Interviewer: The target is the histidine triad nucleotide-binding protein of Entamoeba histolytica: MADSCIFCKIAQKQIPSTIVYEDDEIFAFKDINPIAPIHILVIPKQHIASLNEITEENEAFIGKVLYKVSLIGKKECPEGYRVVNNIGEDAGQTVKHIHFHILGGKKLAWDKL

The starting nanobody, numbered sequentially along its chain, is: QVQLQESGGGLVQAGGSLRLSCTTSGFTDGPSIESWFRQAPGEEREFVGAILTQNERSDYADSVKGRFTISRDNAKNTFYLQMNSLKTEDTAVYYCARFTSDGRGDWYQVWGQGTQVTVSS

Computed backbone of the complex, before any changes:
Amino acid sequence: MADSCIFCKIAQKQIPSTIVYEDDEIFAFKDINPIAPIHILVIPKQHIASLNEITEENEAFIGKVLYKVSLIGKKECPEGYRVVNNIGEDAGQTVKHIHFHILGGKKLAWDKL
Amino acid sequence: QVQLQESGGGLVQAGGSLRLSCTTSGFTDGPSIESWFRQAPGEEREFVGAILTQNERSDYADSVKGRFTISRDNAKNTFYLQMNSLKTEDTAVYYCARFTSDGRGDWYQVWGQGTQVTVSS
Repeated sequence: MADSCIFCKIAQKQIPSTIVYEDDEIFAFKDINPIAPIHILVIPKQHIASLNEITEENEAFIGKVLYKVSLIGKKECPEGYRVVNNIGEDAGQTVKHIHFHILGGKKLAWDKL
Repeated sequence: QVQLQESGGGLVQAGGSLRLSCTTSGFTDGPSIESWFRQAPGEEREFVGAILTQNERSDYADSVKGRFTISRDNAKNTFYLQMNSLKTEDTAVYYCARFTSDGRGDWYQVWGQGTQVTVSS
């Protein structure tokens, strides 16, 4: 599935995106259909299907990803932001590549869950 | 419910051409990525190419660049894979897929059933 993963192709720049941040491990881009004035997806460049796949061997790596989420969130949304990670069908995950949503640029309603 | 259906597969001689179609039914609009993948027997499904509907930029796997082209016909809710200079290595089941964000929270994907392309020498 990694070779058929659309987020892998975006992170490899094979599919164009509006890039917000990139380093050797992390790729962040604007969602193509945002639900808030700021809607950014932060993904690891390596293909990990969901948080359910995290083990003790890569827990430190996920910490690095969340740190970068915080740096991007603080820069883009100084008044605050929401971080969302959806796991599994009931949460609406259909692309099996870890992605953290950063949502901000407005007051965010709690009742949209 | 959005559904995708491939058509146009078949048997073709090496060096020949074939055009696959992917028709969308139950479609709701919005920016999406319209894509083609393929899977040969005993192999994992691999990316062939994609086009972004918002700006029509596209890209292709190295193995098909210059030979395959994706195009769209919005009036027919259809996108295409034009395959030229076909090689026996192109033999596979071809799948179309749409990846989209519906503006409600997360991305989703829809896949077609697949169509067989067989390239004979």

Designer: All structures and binding effects here are computed, not measured, and may be mistaken.

Interviewer: What does Gly105His do in the binder's CDR3?

Designer: It is predicted to be harmless, with no gain. Glycine only grazes the target's Ile35, Asn86 and His101. Histidine rests against target Gly92 and makes a backbone hydrogen bond to His101, but the pose shifts, trading contacts elsewhere. The starting design stays.

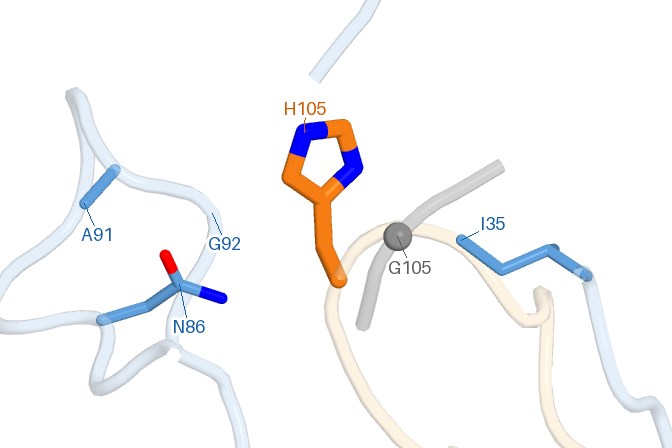
Gly105His, with the old residue gray, the new one orange, and target Ile35, Asn86, Ala91 and Gly92 blue. The close-ups each come from a single predicted structure, whose polar contacts are dashed; the discussion ignores those that don't recur across predictions.

Interviewer: What about Ser32Ala, Ser58Ala and Gly103Ala, one in each CDR?

Designer: This candidate performs about the same in silico and is not kept. Binder position 58 has no stable contact either way, while 32 and 103 only brush the target's loop around Ile32 and Ile35, so there is probably little to lose.

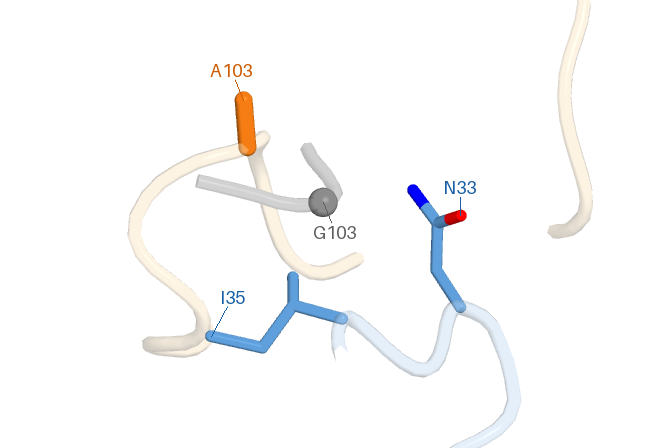
Gly103Ala beside target Asn33 and Ile35.

Interviewer: And Asp102Thr, Gly103Ala and Gln109Pro together in CDR3?

Designer: They are strongly disfavored by the calculation. Binder Gln109 hydrogen-bonds with target Thr94, and proline loses that contact, whereas positions 102 and 103 have only glancing contacts to begin with. Proline, rigid and lacking a backbone NH, is the likeliest cause, though it is not tested alone.

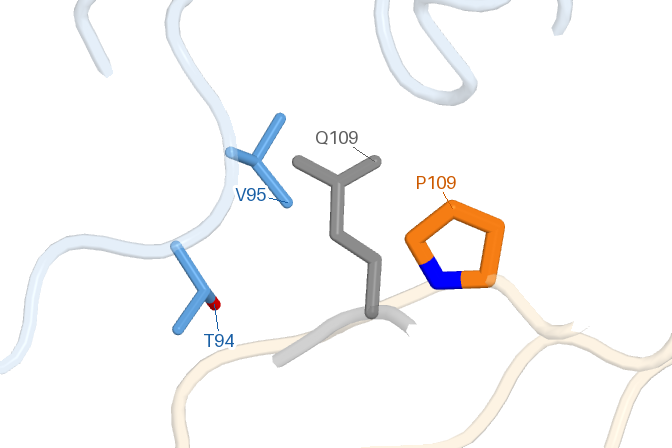
Gln109Pro with target Thr94 and Val95.

Interviewer: How does Arg57Met in CDR2 fare?

Designer: It probably underperforms in silico. Both side chains lie against target Pro16, so the local contact explains little. Elsewhere, binder Asp106 loses its hydrogen bond to target His99, which might contribute.

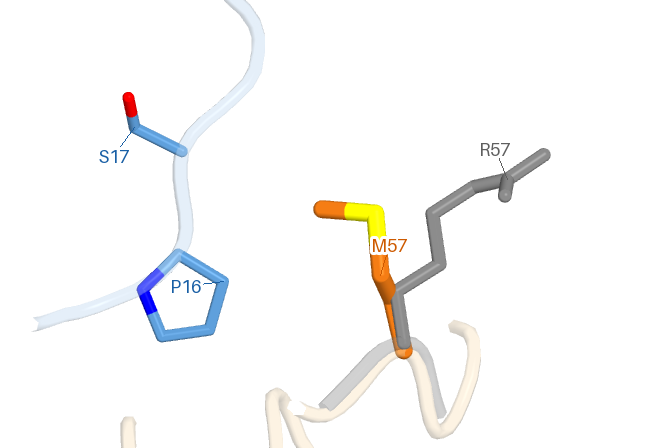
Arg57Met near target Pro16 and Ser17, with the old binder laid onto the new pose.

Interviewer: Suppose Leu52Ser in CDR2 joins Phe99Tyr and Trp107Leu in CDR3?

Designer: That is expected to reduce affinity greatly. Originally, binder Leu52 meets target Pro16, Phe99 meets target Ile6, and Trp107 nestles among the target's Phe7, Asp31, Ile32 and Leu41. The candidate cannot be placed reliably, so its contacts are unknown. Lost hydrophobic packing is plausible, but no single swap can be blamed.

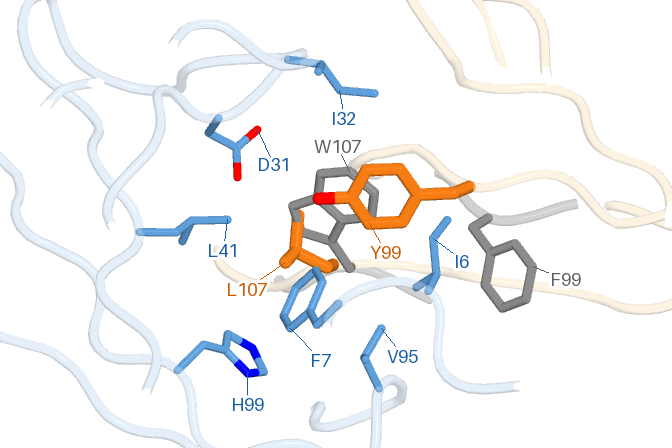
Trp107Leu and Phe99Tyr with target residues including Ile6, Phe7, Asp31, Ile32 and Leu41.

Interviewer: What happens with Pro31Asn in CDR1?

Designer: It is predicted to be helpful, giving a new best design so far. Proline simply leans on target Ile32 and Asn33. Asparagine still touches Ile32, hydrogen-bonds to its backbone, and bonds through its own backbone to Asn33. Binder Thr100 also gains a bond to Asn33. This target loop seems to reward polar partners.

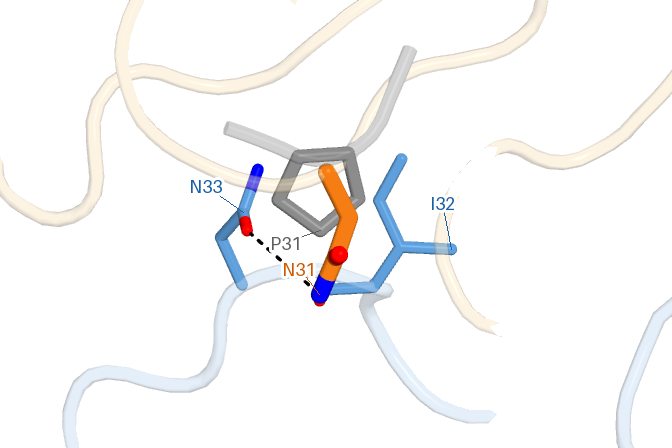
Pro31Asn beside target Ile32 and Asn33.

Interviewer: With Asn31 carried forward, what of Arg57Trp in CDR2 plus Gly103Trp and Asp106Thr in CDR3?

Designer: The combination underperforms in silico. Binder Asp106 hydrogen-bonds to the target's Asn86, His99 and His101, and threonine exchanges all that for contact with target Thr94. The tryptophans offer little in return, merely skimming target Pro16 and Ile35. The lost bonds may matter, but the effects are entangled.

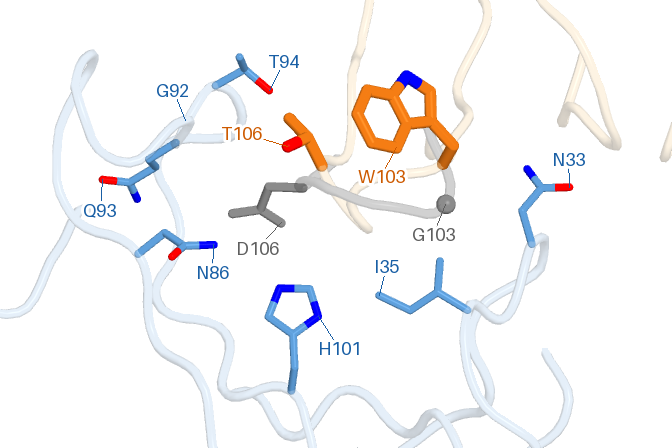
Asp106Thr and Gly103Trp with target residues including Ile35, Asn86, Thr94 and His101.

Interviewer: And Asp106Ser by itself?

Designer: It is expected to reduce affinity. Serine bonds to the backbone of target Gly92 instead of the asparagine and histidines, and the pose shifts. A short, neutral hydroxyl apparently cannot replace a carboxylate that bridges several partners.

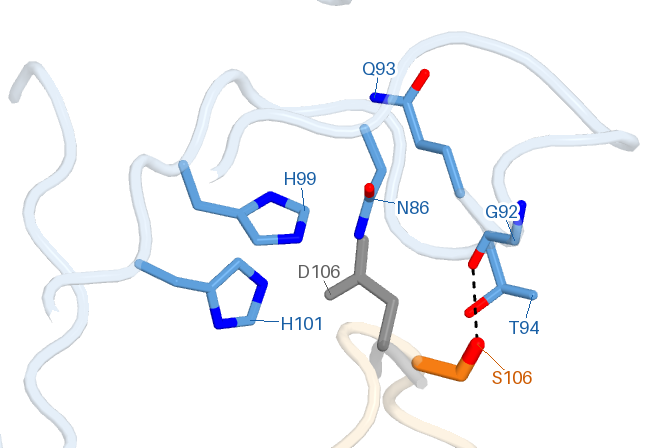
Asp106Ser with target residues including Asn86, Gly92, His99 and His101.

Interviewer: What does the neighboring swap Trp107Thr do?

Designer: It is predicted to be very harmful. Threonine keeps the backbone bond to target Thr94 and adds a hydrogen bond to His99, but gives up the packing against target Phe7, Asp31, Ile32 and Leu41, along with the bond to Asp31. This largely hydrophobic pocket seems suited to a big ring that can also donate a hydrogen bond.

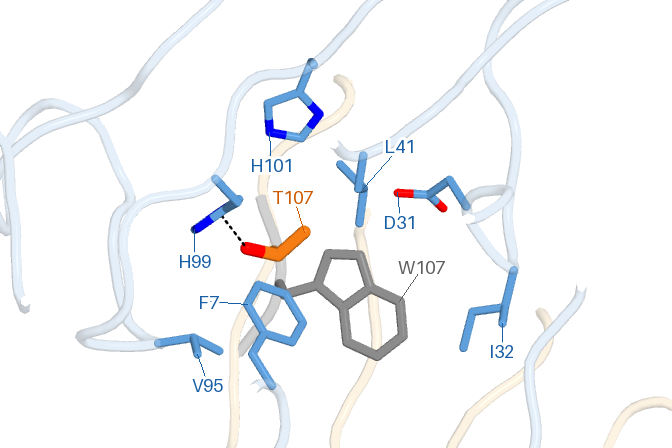
Trp107Thr with target residues including Phe7, Asp31, Ile32, Leu41 and His99.

Interviewer: How about Gly103Ile, also in CDR3?

Designer: The calculation disfavors it. Either residue only grazes target Ile35, but binder Asp106 loses its bond to target His101. Since alanine is tolerated here in one earlier combination, bulk may disturb the loop without glycine being essential.

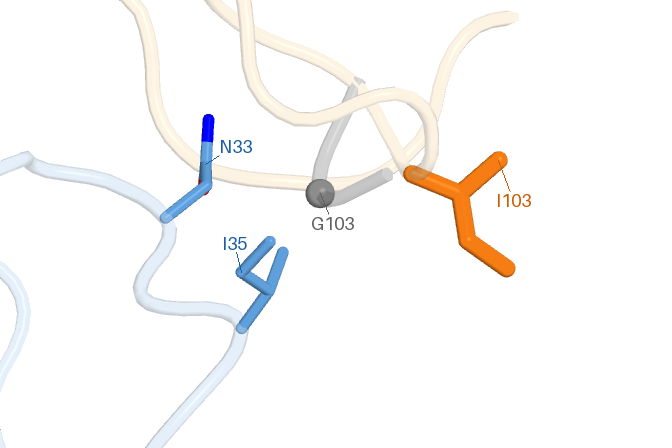
Gly103Ile near target Asn33 and Ile35.

Interviewer: And Asp102Ala, one position earlier?

Designer: It slightly outperforms the best design so far in silico and is kept. Aspartate has no lasting target contact, and alanine just brushes target Asn33. The contacts do not really explain this small gain.

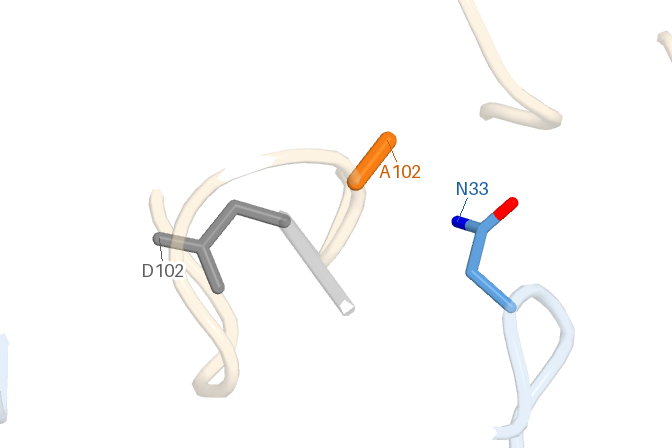
Asp102Ala beside target Asn33.

Interviewer: On the binder with Asn31 and Ala102, what does Gly30Ser in CDR1 do?

Designer: This swap is predicted to be harmful. Both residues scarcely reach target Asn33, yet the pose shifts, and binder Tyr108 loses contact with target Thr94 amid other rearrangements. Glycine may allow a backbone shape that serine resists.

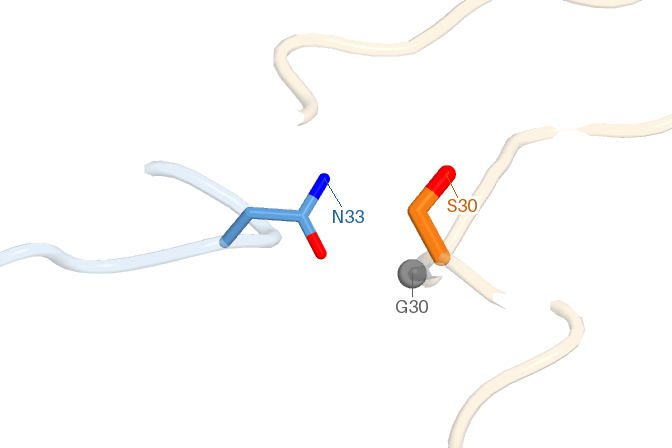
Gly30Ser near target Asn33.

Interviewer: What about Asp59Thr in CDR2 with Arg104Gly and Asp106Leu in CDR3?

Designer: Affinity is expected to stay about the same, so none is carried forward here. Binder Asp59 touches only target Pro16, while threonine lies along Gln14, Ile15 and Pro16 and bonds to the Gln14 backbone. Binder position 104 stays peripheral, and Leu106 forfeits the bonds to target Asn86, His99 and His101. A gain and a loss may be cancelling.

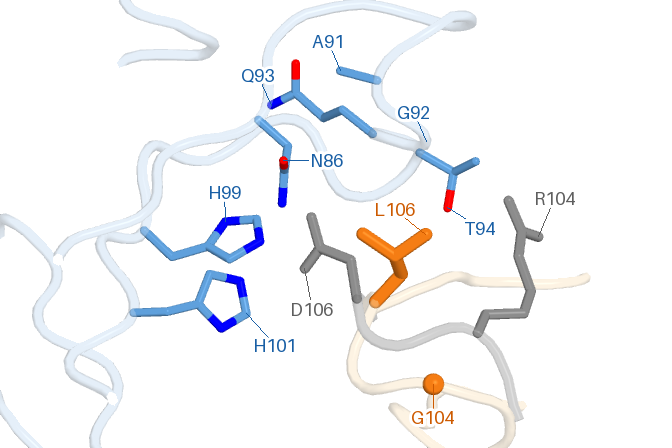
Asp106Leu and Arg104Gly with target residues including Asn86, Gly92, His99 and His101.

Interviewer: And if Asp59Thr and Arg104Gly come with Thr28Lys in CDR1 instead?

Designer: That candidate is expected to enhance affinity and becomes the best design so far. Binder Thr59 again covers target Gln14 through Pro16, now bonding to both the backbone and side chain of Gln14. The backbone of binder Tyr60 bonds to Gln14 too, and Asp106 is retained. Position 28 has no stable contact before or after, and 104 only moves from brushing target Gly92 and Thr94 to brushing Ile35. Thr59 is the most plausible contributor, though no candidate isolates it.

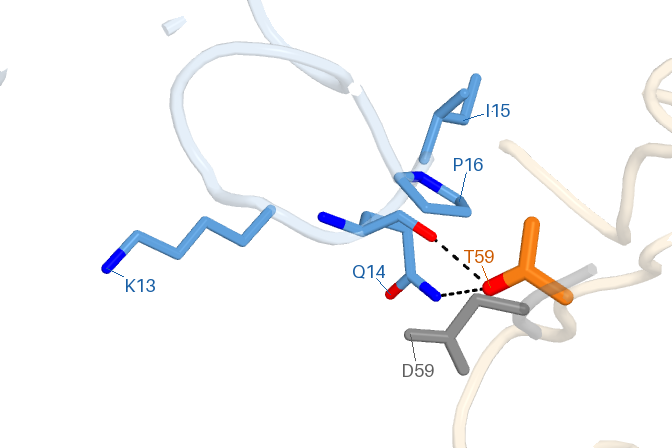
Asp59Thr with target Lys13, Gln14, Ile15 and Pro16.

Interviewer: From there, what comes of Ser32Ala in CDR1 with Ser101Thr and Asp106Glu in CDR3?

Designer: They are predicted to be harmless but no improvement, and are not kept. Binder position 32 still grazes target Ile32. Thr101 keeps serine's bond to target Asn33 but loses the one to Asp31. Glu106 still bonds to both target histidines, though it only rests against Asn86, which suggests that a longer carboxylate can do much the same job.

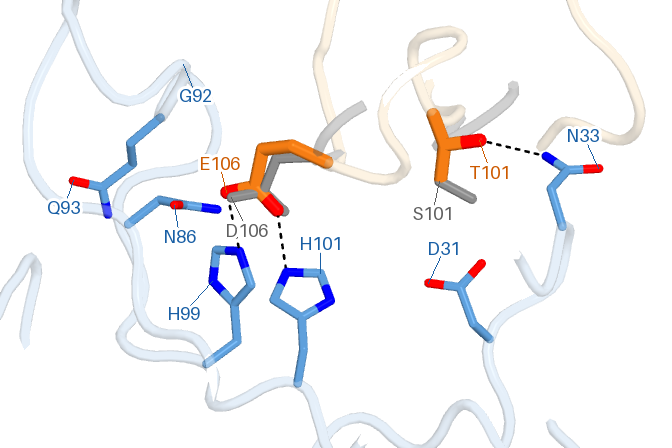
Asp106Glu and Ser101Thr with target residues including Asp31, Asn33, Asn86, His99 and His101.

Interviewer: Which design is best overall?

Designer: The one carrying Thr28Lys, Pro31Asn, Asp59Thr, Asp102Ala and Arg104Gly, which far outperforms the start in silico: QVQLQESGGGLVQAGGSLRLSCTTSGFKDGNSIESWFRQAPGEEREFVGAILTQNERSTYADSVKGRFTISRDNAKNTFYLQMNSLKTEDTAVYYCARFTSAGGGDWYQVWGQGTQVTVSS

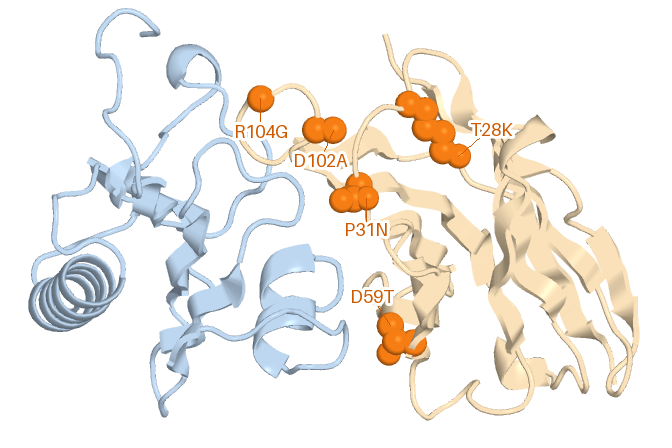
The final complex, with the target pale blue, the binder pale orange and side chains that differ from the start as orange spheres.

Interviewer: So what does this target want from a binder?

Designer: The predictions favor a CDR3 with tryptophan at 107, filling the pocket of target Phe7, Asp31, Ile32 and Leu41, and a carboxylate at 106 facing target His99 and His101. They also favor hydrogen-bonding partners for the target's loops: asparagine at binder position 31 for Ile32 and Asn33, and probably threonine at 59 for Gln14. Around these, the binder's Ile33, Phe47, Leu52 and Phe99 cover the hydrophobic patch of target Ile6, Ile15 and Pro16.

They argue against shrinking binder Trp107, removing the carboxylate at 106, adding bulk at 103 or putting serine at 30. Less certainly, they also disfavor proline at 109 and replacing Arg57.